# Nanobody mutations against a Microvirgula PilZ domain-containing protein

Target, the Microvirgula PilZ domain-containing protein: MPFDRRRDRRLGRRLPVSLPARMETLDGDIDALCIDLGSDGLALRSDYVPRAGEHIVIAIQAPDVGGQPSAPLRVKAEVRRCNSVGGGLYEIGFRIVERHG

Starting nanobody (VHH): EVQLVESGGGLVEAGGSLRLSCVASGLTSSIKSMAWFRQVPGQEREFVSHIWLKFDATYYADSVKGRFTISRDNAKNAMYLQMNELKPDDTAVYYCAAVPGKWYIPTGPGGYDFWGQGTQVTVSS

The predicted pose of the binder on its target:
């Protein structure tokens, strides 16, 4: 599926976040910053350039709850968009396909 | 090996400002995240602020949010903590900490591998 540069008009709500994440790709594990997160999708900032439609397992550091660390959230997600944001970084939008859990 | 050296502590009146520095040396290319912690005698080290260097992503304890700013100068291998609107409750020894090789950001002191010796900040009323 080719990348779509139009605005993302997903149904579910996304919350702005700033959470550490890791993409588990065929090229290995790649650091990323999760910049929004919702029930049906998420966005990452990273220096990785995905293929359109690539499925990636993503681990996301959960926010602390009452000062206690939580287990990472893990999802399988399909790449839906990728836009350059300068500085060698990209914003990558995903649709969540599966939750591991 | 990584060595961290803090500086910039001192005595300041309430409402004043200080800027702490932490200079890293050694195998600094391995450092992924750096943090500031503080400690009052008889208490555990308290998280203050954290920076994930690759993304310039910053995090703050609620008690300092809006008053303190963490930053870095990559060319100097230095991290800074600008502390504004200081209160007597900010009095503590401030420690620089670093962790290599982790994709997540530790919120407790046990998650950091390297520590400086600390610098005293004293805020008088």
């Amino acid at each position: 599926m080719p990348f779509d540069r139009r605005r993302d008009r997903r149904l579910g709500r996304r919350l702005p976040v700033s959470l550490p994440a890791r993409m588990e790709t065929l090229d290995g594990d790649i650091d990323a910053l999760c910049i929004d997160l919702g029930s049906d999708g998420l966005a990452l900032r990273s220096d990785y350039v995905p293929r359109a439609g690539e499925h990636i397992v993503i681990a996301i550091q959960a926010p602390d709850v009452g000062g206690q660390p939580s287990a990472p959230l893990r999802v399988k997600a399909e790449v839906r968009r990728c836009n350059s944001v300068g500085g060698g970084l990209y914003e990558i939008g995903f649709r969540i396909v599966e939750r591991h859990g | 090996e990584v060595q961290l050296v803090e500086s910039g502590g001192g005595l300041v009146e309430a409402g004043g400002s200080l800027r702490l520095s932490c200079v890293a040396s050694g195998l600094t290319s391995s450092i992924k995240s750096m943090a500031w912690f503080r400690q009052v005698p008889g208490q555990e080290r308290e998280f203050v602020s954290h920076i994930w260097l690759k993304f310039d992503a910053t995090y703050y304890a609620d008690s300092v949010k809006g008053r303190f700013t963490i930053s870095r100068d990559n060319a100097k291998n230095a991290m800074y903590l600008q502390m504004n609107e200081l209160k007597p409750d900010d009095t503590a020894v401030y420690y620089c900490a670093a962790v290599p090789g982790k994709w997540y950001i530790p919120t407790g002191p046990g998650g950091y591998d390297f520590w400086g010796q600390g610098t005293q900040v004293t805020v008088s009323s």

The site combines target strands bearing P20–R22, D31–L33, A59 and I60 with loop residues including S18, D47 and Q61. The nanobody's CDR2 lies over target D31–L33, and CDR3 covers the area around target P20 and Q61. Binder K32 and K54 form salt bridges with target D31 and D47, respectively.

All structures here are computed, so every effect on binding is a prediction, not a measurement. Mutations are in the nanobody, numbered sequentially rather than by an antibody scheme, and each variant is compared with the best design so far.

## Y59D

Binder Y59, in CDR2, rests against target S18 and hydrogen-bonds to its backbone. The predicted effect of aspartate here is neutral. D59 makes no lasting contact, suggesting that the S18 interaction contributes little. The starting design stays.

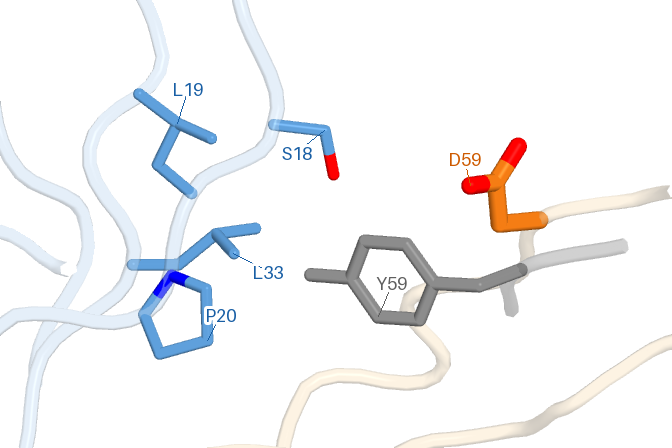
Y59D near target S18, L19, P20 and L33, with the old side chain gray, the new one orange and target residues blue. Only one of the repeated predictions is pictured each time, with dashes for its possible hydrogen bonds; the text goes by what most predictions agree on, which may be fewer bonds.

## A57K and Y59H

These CDR2 mutations replace A57, which touches target L33, and Y59, beside target S18. Their predicted effect is negative, and neither is kept. The variant cannot be placed reliably on the target. Since position 59 tolerates aspartate, lysine's charge beside hydrophobic L33 is the likelier problem, though it is not tested alone.

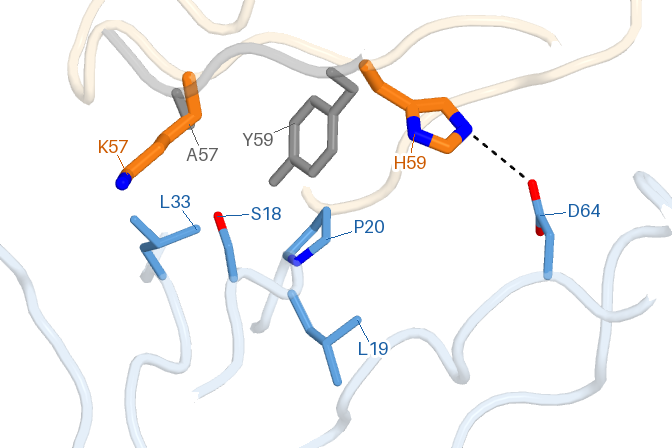
A57K and Y59H with target S18, P20, L33 and D64.

## F55Y, V99L, W103F and G108S

Binder F55, in CDR2, lies on target D31–L33. In CDR3, W103 spans target P20–R22, A59–Q61 and P72, while V99 and G108 make no stable contact. Together the mutations have a positive predicted effect, and all are carried forward.

Y55 hydrogen-bonds to the side chain and backbone of target D31 and extends to R45, S46 and L89. Binder K54 gains a salt bridge to D31. F103 touches only target A21 and R22, and L99 and S108 stay off the interface. The new polar bonds may help, but this variant cannot apportion credit.

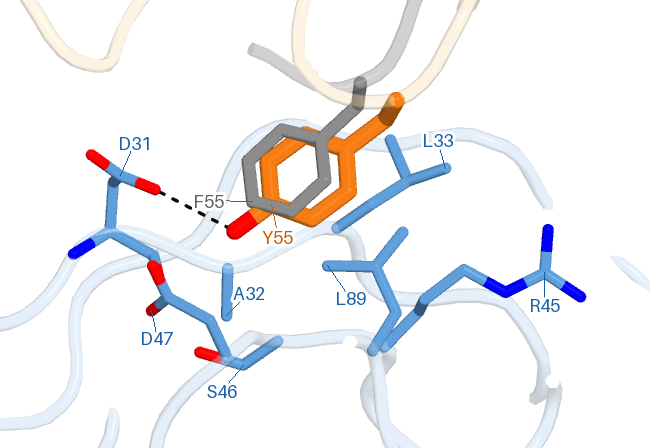
F55Y with target D31, A32, L33, R45, S46 and L89.

## Y104F

Binder Y104, in CDR3, touches only target Q61. Removing its hydroxyl has a positive predicted effect, giving a new best design so far. F104 covers target P20, A21, A59, Q61 and P72, much of the patch that binder W103 once occupied. A plain ring probably settles more easily onto this largely nonpolar surface.

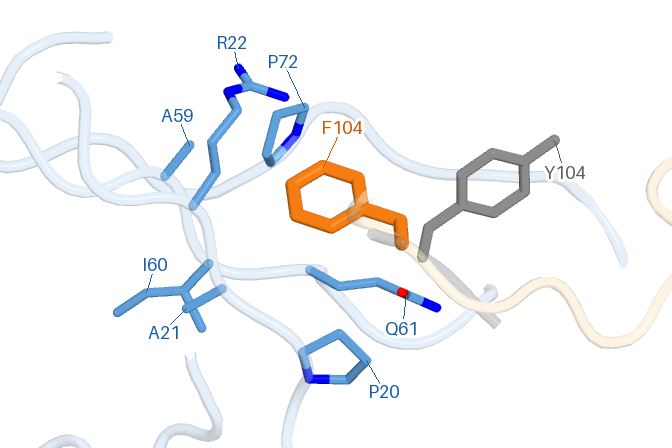
Y104F with target P20, A21, A59, Q61 and P72.

## L53P and P100A

Neither L53 in CDR2 nor P100 in CDR3 has a persistent target contact. The predicted effect of the pair is positive, and both are kept. The new residues also stay off the target, so contacts do not explain the gain. Proline restricts the backbone, and adding one while removing another may reshape the loops.

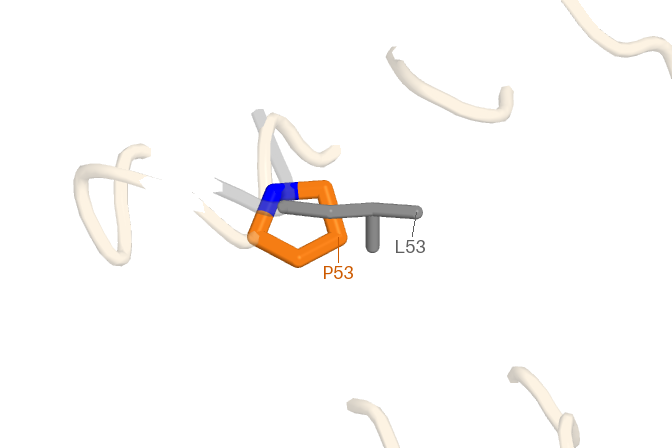
L53P, with no target residue close enough to be drawn.

## I105L

Binder I105, in CDR3, sits against target P20, and its backbone hydrogen-bonds to target Q61. With leucine, the predicted effect is strongly negative, so I105 stays.

The nanobody shifts, and L105 meets target A21, A59, Q61 and P72 without the backbone bond. Binder F104 loses target P20 and A21, and binder F103 loses target I30. New contacts from binder Y59 and D62 to the target's Q61–D64 stretch evidently do not compensate. Isoleucine's shape may hold CDR3 in register.

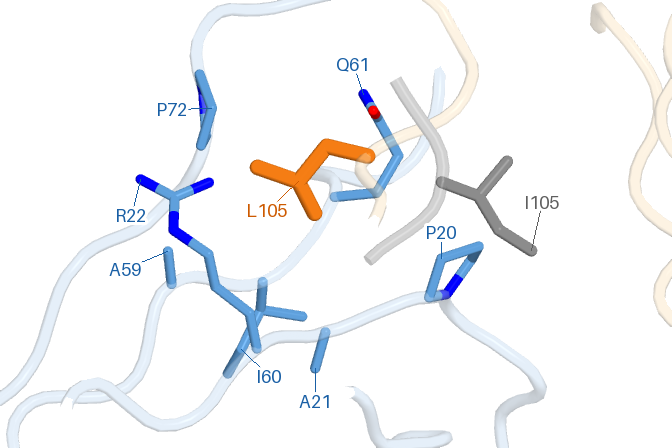
I105L with target P20, A21, A59, Q61 and P72, the old binder laid onto the new pose.

## Y55F, A57S, F103W and F104D

Binder Y55 bonds to target D31, and A57 touches target L33. F103 now lies along target R22 and D29–D31, while F104 covers target P20–R22, A59–Q61 and P72. Changing all four has a strongly negative predicted effect and is not adopted. No dependable pose emerges. Putting a carboxylate on the nonpolar patch while removing the hydroxyl that bonds to D31 could explain this, but the causes are not separated.

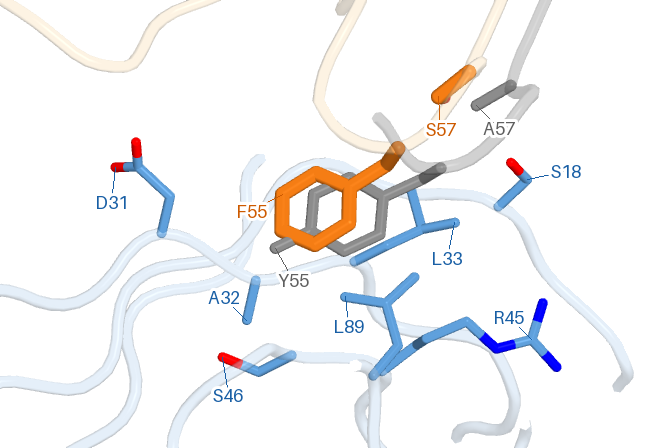
Y55F and A57S with target D31, L33, R45 and L89.

## A57L

Binder A57 touches only target L33. Leucine is neutral in its predicted effect, and alanine stays. L57 also reaches target P20, so there appears to be room for a larger nonpolar group but little reward for it.

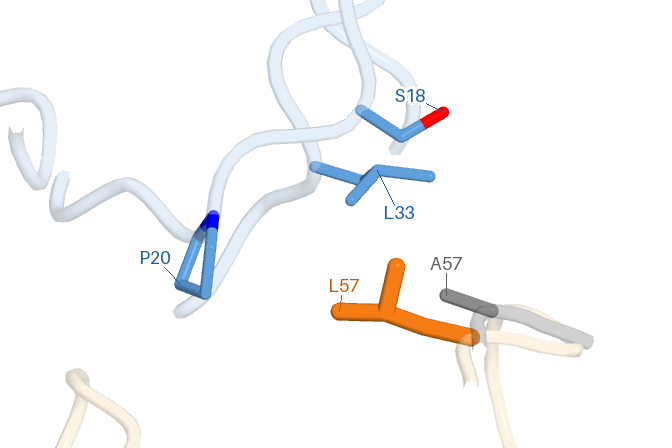
A57L with target S18, P20 and L33.

## Y59R, F103I, F104Y and I105V

Binder Y59 and I105 both now touch target P20, F103 lies along target R22 and D29–D31, and F104 covers the nonpolar patch. The combined predicted effect is strongly negative, and the set is dropped.

R59 only grazes target S18, L19 and D64. I103 and binder P106 meet target P20, Y104 retains only target R22, A59 and P72, and V105 touches target Q61 without the backbone bond. The loss plausibly reflects poorer CDR3 packing overall.

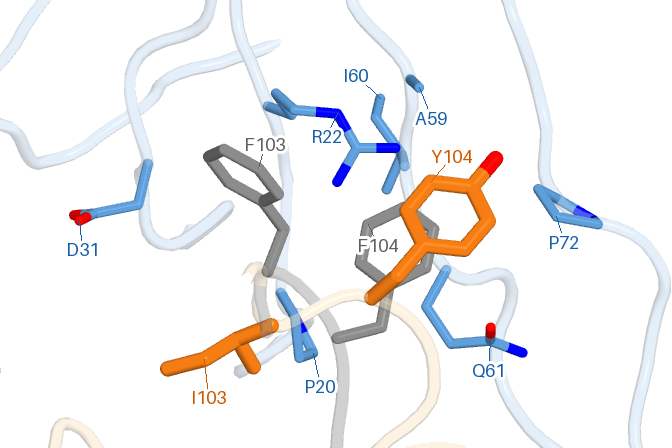
F104Y and F103I with target P20, R22, D31, A59 and P72.

## Y55F

This mutation removes only the hydroxyl of binder Y55, which hydrogen-bonds to target D31. The predicted effect is negative, and tyrosine stays. F55 keeps the ring contacts, but the hydrogen bonds disappear, as does the salt bridge from binder K54 to D31. The hydroxyl therefore seems to organize the polar network around D31.

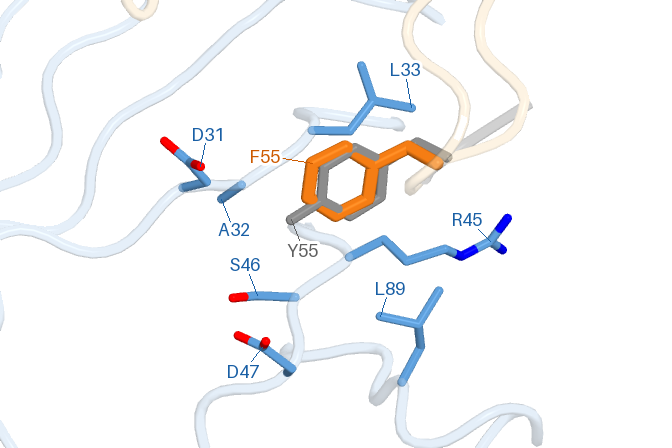
Y55F with target D31, A32, L33, R45 and L89.

## Y55R

Besides bonding to target D31, binder Y55 lies against target A32, L33, R45, S46 and L89. Arginine here has a strongly negative predicted effect and is not kept. Modeling finds no trustworthy placement. Although arginine could pair with D31, it likely replaces the ring's packing poorly and brings positive charge near R45.

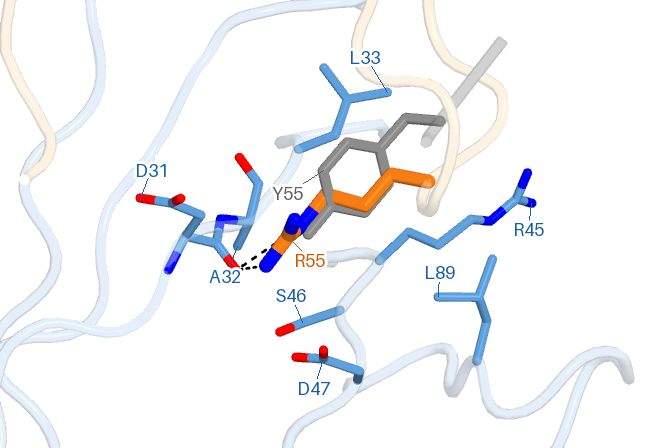
Y55R with target D31, L33, R45, D47 and L89.

## Y59G and F104I

Binder Y59 touches target P20, and F104 spans the patch from P20 to P72. For this pair the predicted effect is strongly negative, leaving the best design so far unchanged. G59 makes no stable contact, I104 reaches only target A21, and binder F103 loses target I30. Hydrophobicity without a broad ring may be insufficient at 104, though G59 could also contribute.

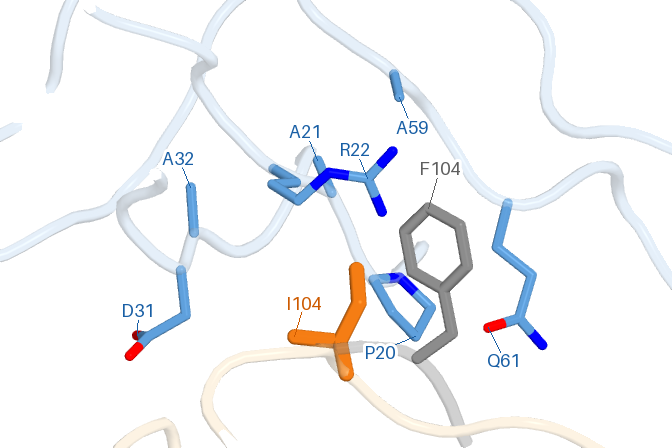
F104I with target P20, A21, R22, A59 and Q61.

## W52K, K54L, Y55W and Y59I

In CDR2, W52 contacts target P20, D31 and L33, K54 pairs with target D31 and D47, Y55 bonds to D31, and Y59 touches P20. Their replacement has a strongly negative predicted effect and is discarded. The binding position becomes uncertain, probably because ring packing, salt bridges and the tyrosine hydroxyl are lost together.

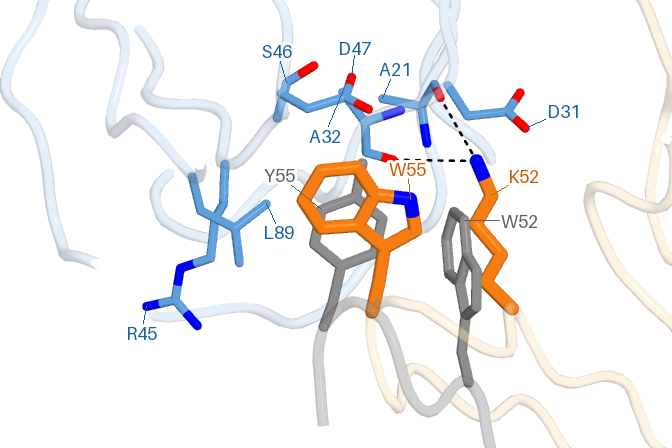
Y55W and W52K with target D31, A32, R45 and D47.

## Y55G and I105L

Binder Y55 hydrogen-bonds to target D31, and the backbone of I105 bonds to target Q61. The predicted effect is strongly negative, and neither mutation is retained. No reliable complex is modeled. I105L is already costly alone, and glycine presumably adds to this by emptying the space the tyrosine fills.

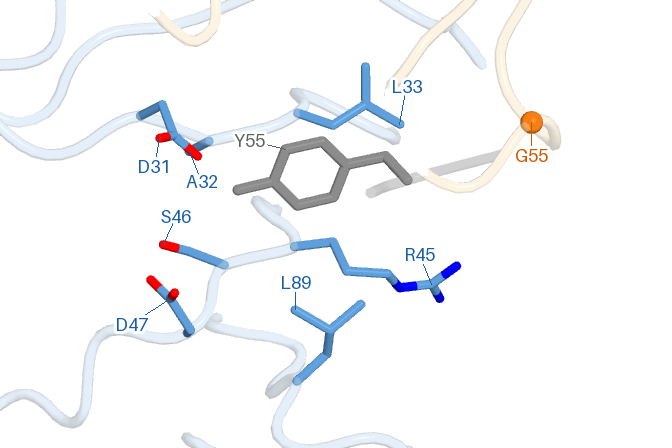
Y55G with target D31, L33, R45 and L89, the variant laid onto the earlier design's pose.

## Y55E and F104S

These mutations replace the binder rings beside target D31 and on the P20–P72 patch. Their predicted effect is strongly negative, so both rings stay. The pose is unresolved. Glutamate may repel target D31 and D47, while serine is probably too small and polar for the patch.

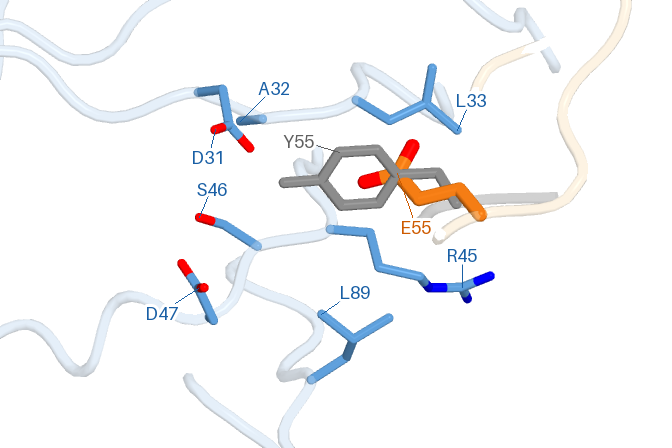
Y55E with target D31, R45 and D47, the variant laid onto the earlier design's pose.

## F104S

Here the only change is to binder F104, which covers target P20–R22, A59–Q61 and P72. Serine alone has a strongly negative predicted effect and is not kept. S104 just brushes target Q61, and binder Y59 gains packing and a hydrogen bond with target S18. Leaving the patch uncovered likely outweighs that gain.

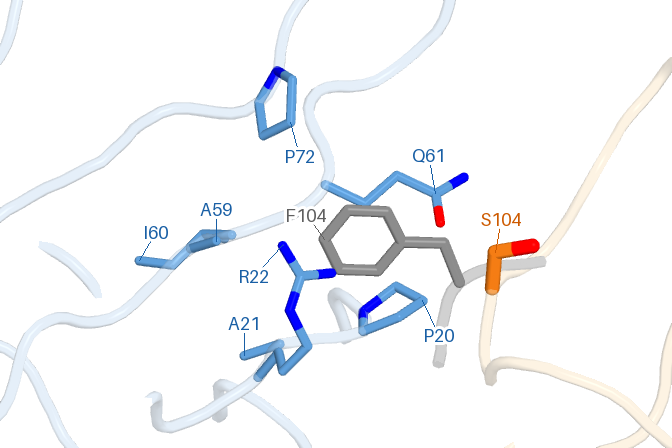
F104S with target P20, A21, R22, A59, Q61 and P72.

## The best design and what the target favors

The best design overall carries L53P, F55Y, V99L, P100A, W103F, Y104F and G108S. It is predicted to bind far better than the start, with a confidently modeled interface.

Final sequence: EVQLVESGGGLVEAGGSLRLSCVASGLTSSIKSMAWFRQVPGQEREFVSHIWPKYDATYYADSVKGRFTISRDNAKNAMYLQMNELKPDDTAVYYCAALAGKFFIPTSPGGYDFWGQGTQVTVSS

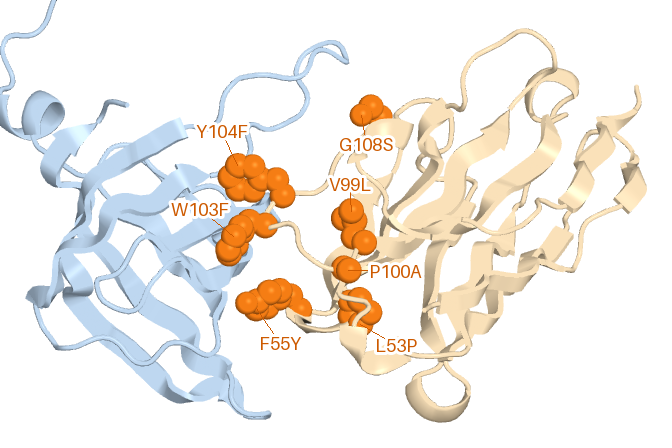
The final complex, with the target pale blue, the binder pale orange and side chains that differ from the start as orange spheres.

The predictions favor two aromatic anchors on the binder. Position 55 needs tyrosine, with its ring against target L33 and L89 and its hydroxyl at target D31. Position 104 needs phenylalanine, without a hydroxyl, on the patch around target P20, A21, A59 and P72. Beside it, isoleucine at 105 is favored over leucine and keeps a backbone bond to target Q61.

Binder K32 and K54 complement the target's acidic D31 and D47, while binder W52 and F103 add packing, though none is tested alone. Binder position 57 accepts alanine or leucine, and 59 tolerates aspartate in the starting design. The predictions argue against charged residues or a missing hydroxyl at 55, small or polar residues at 104, and assuming that a conservative swap at 105 is harmless.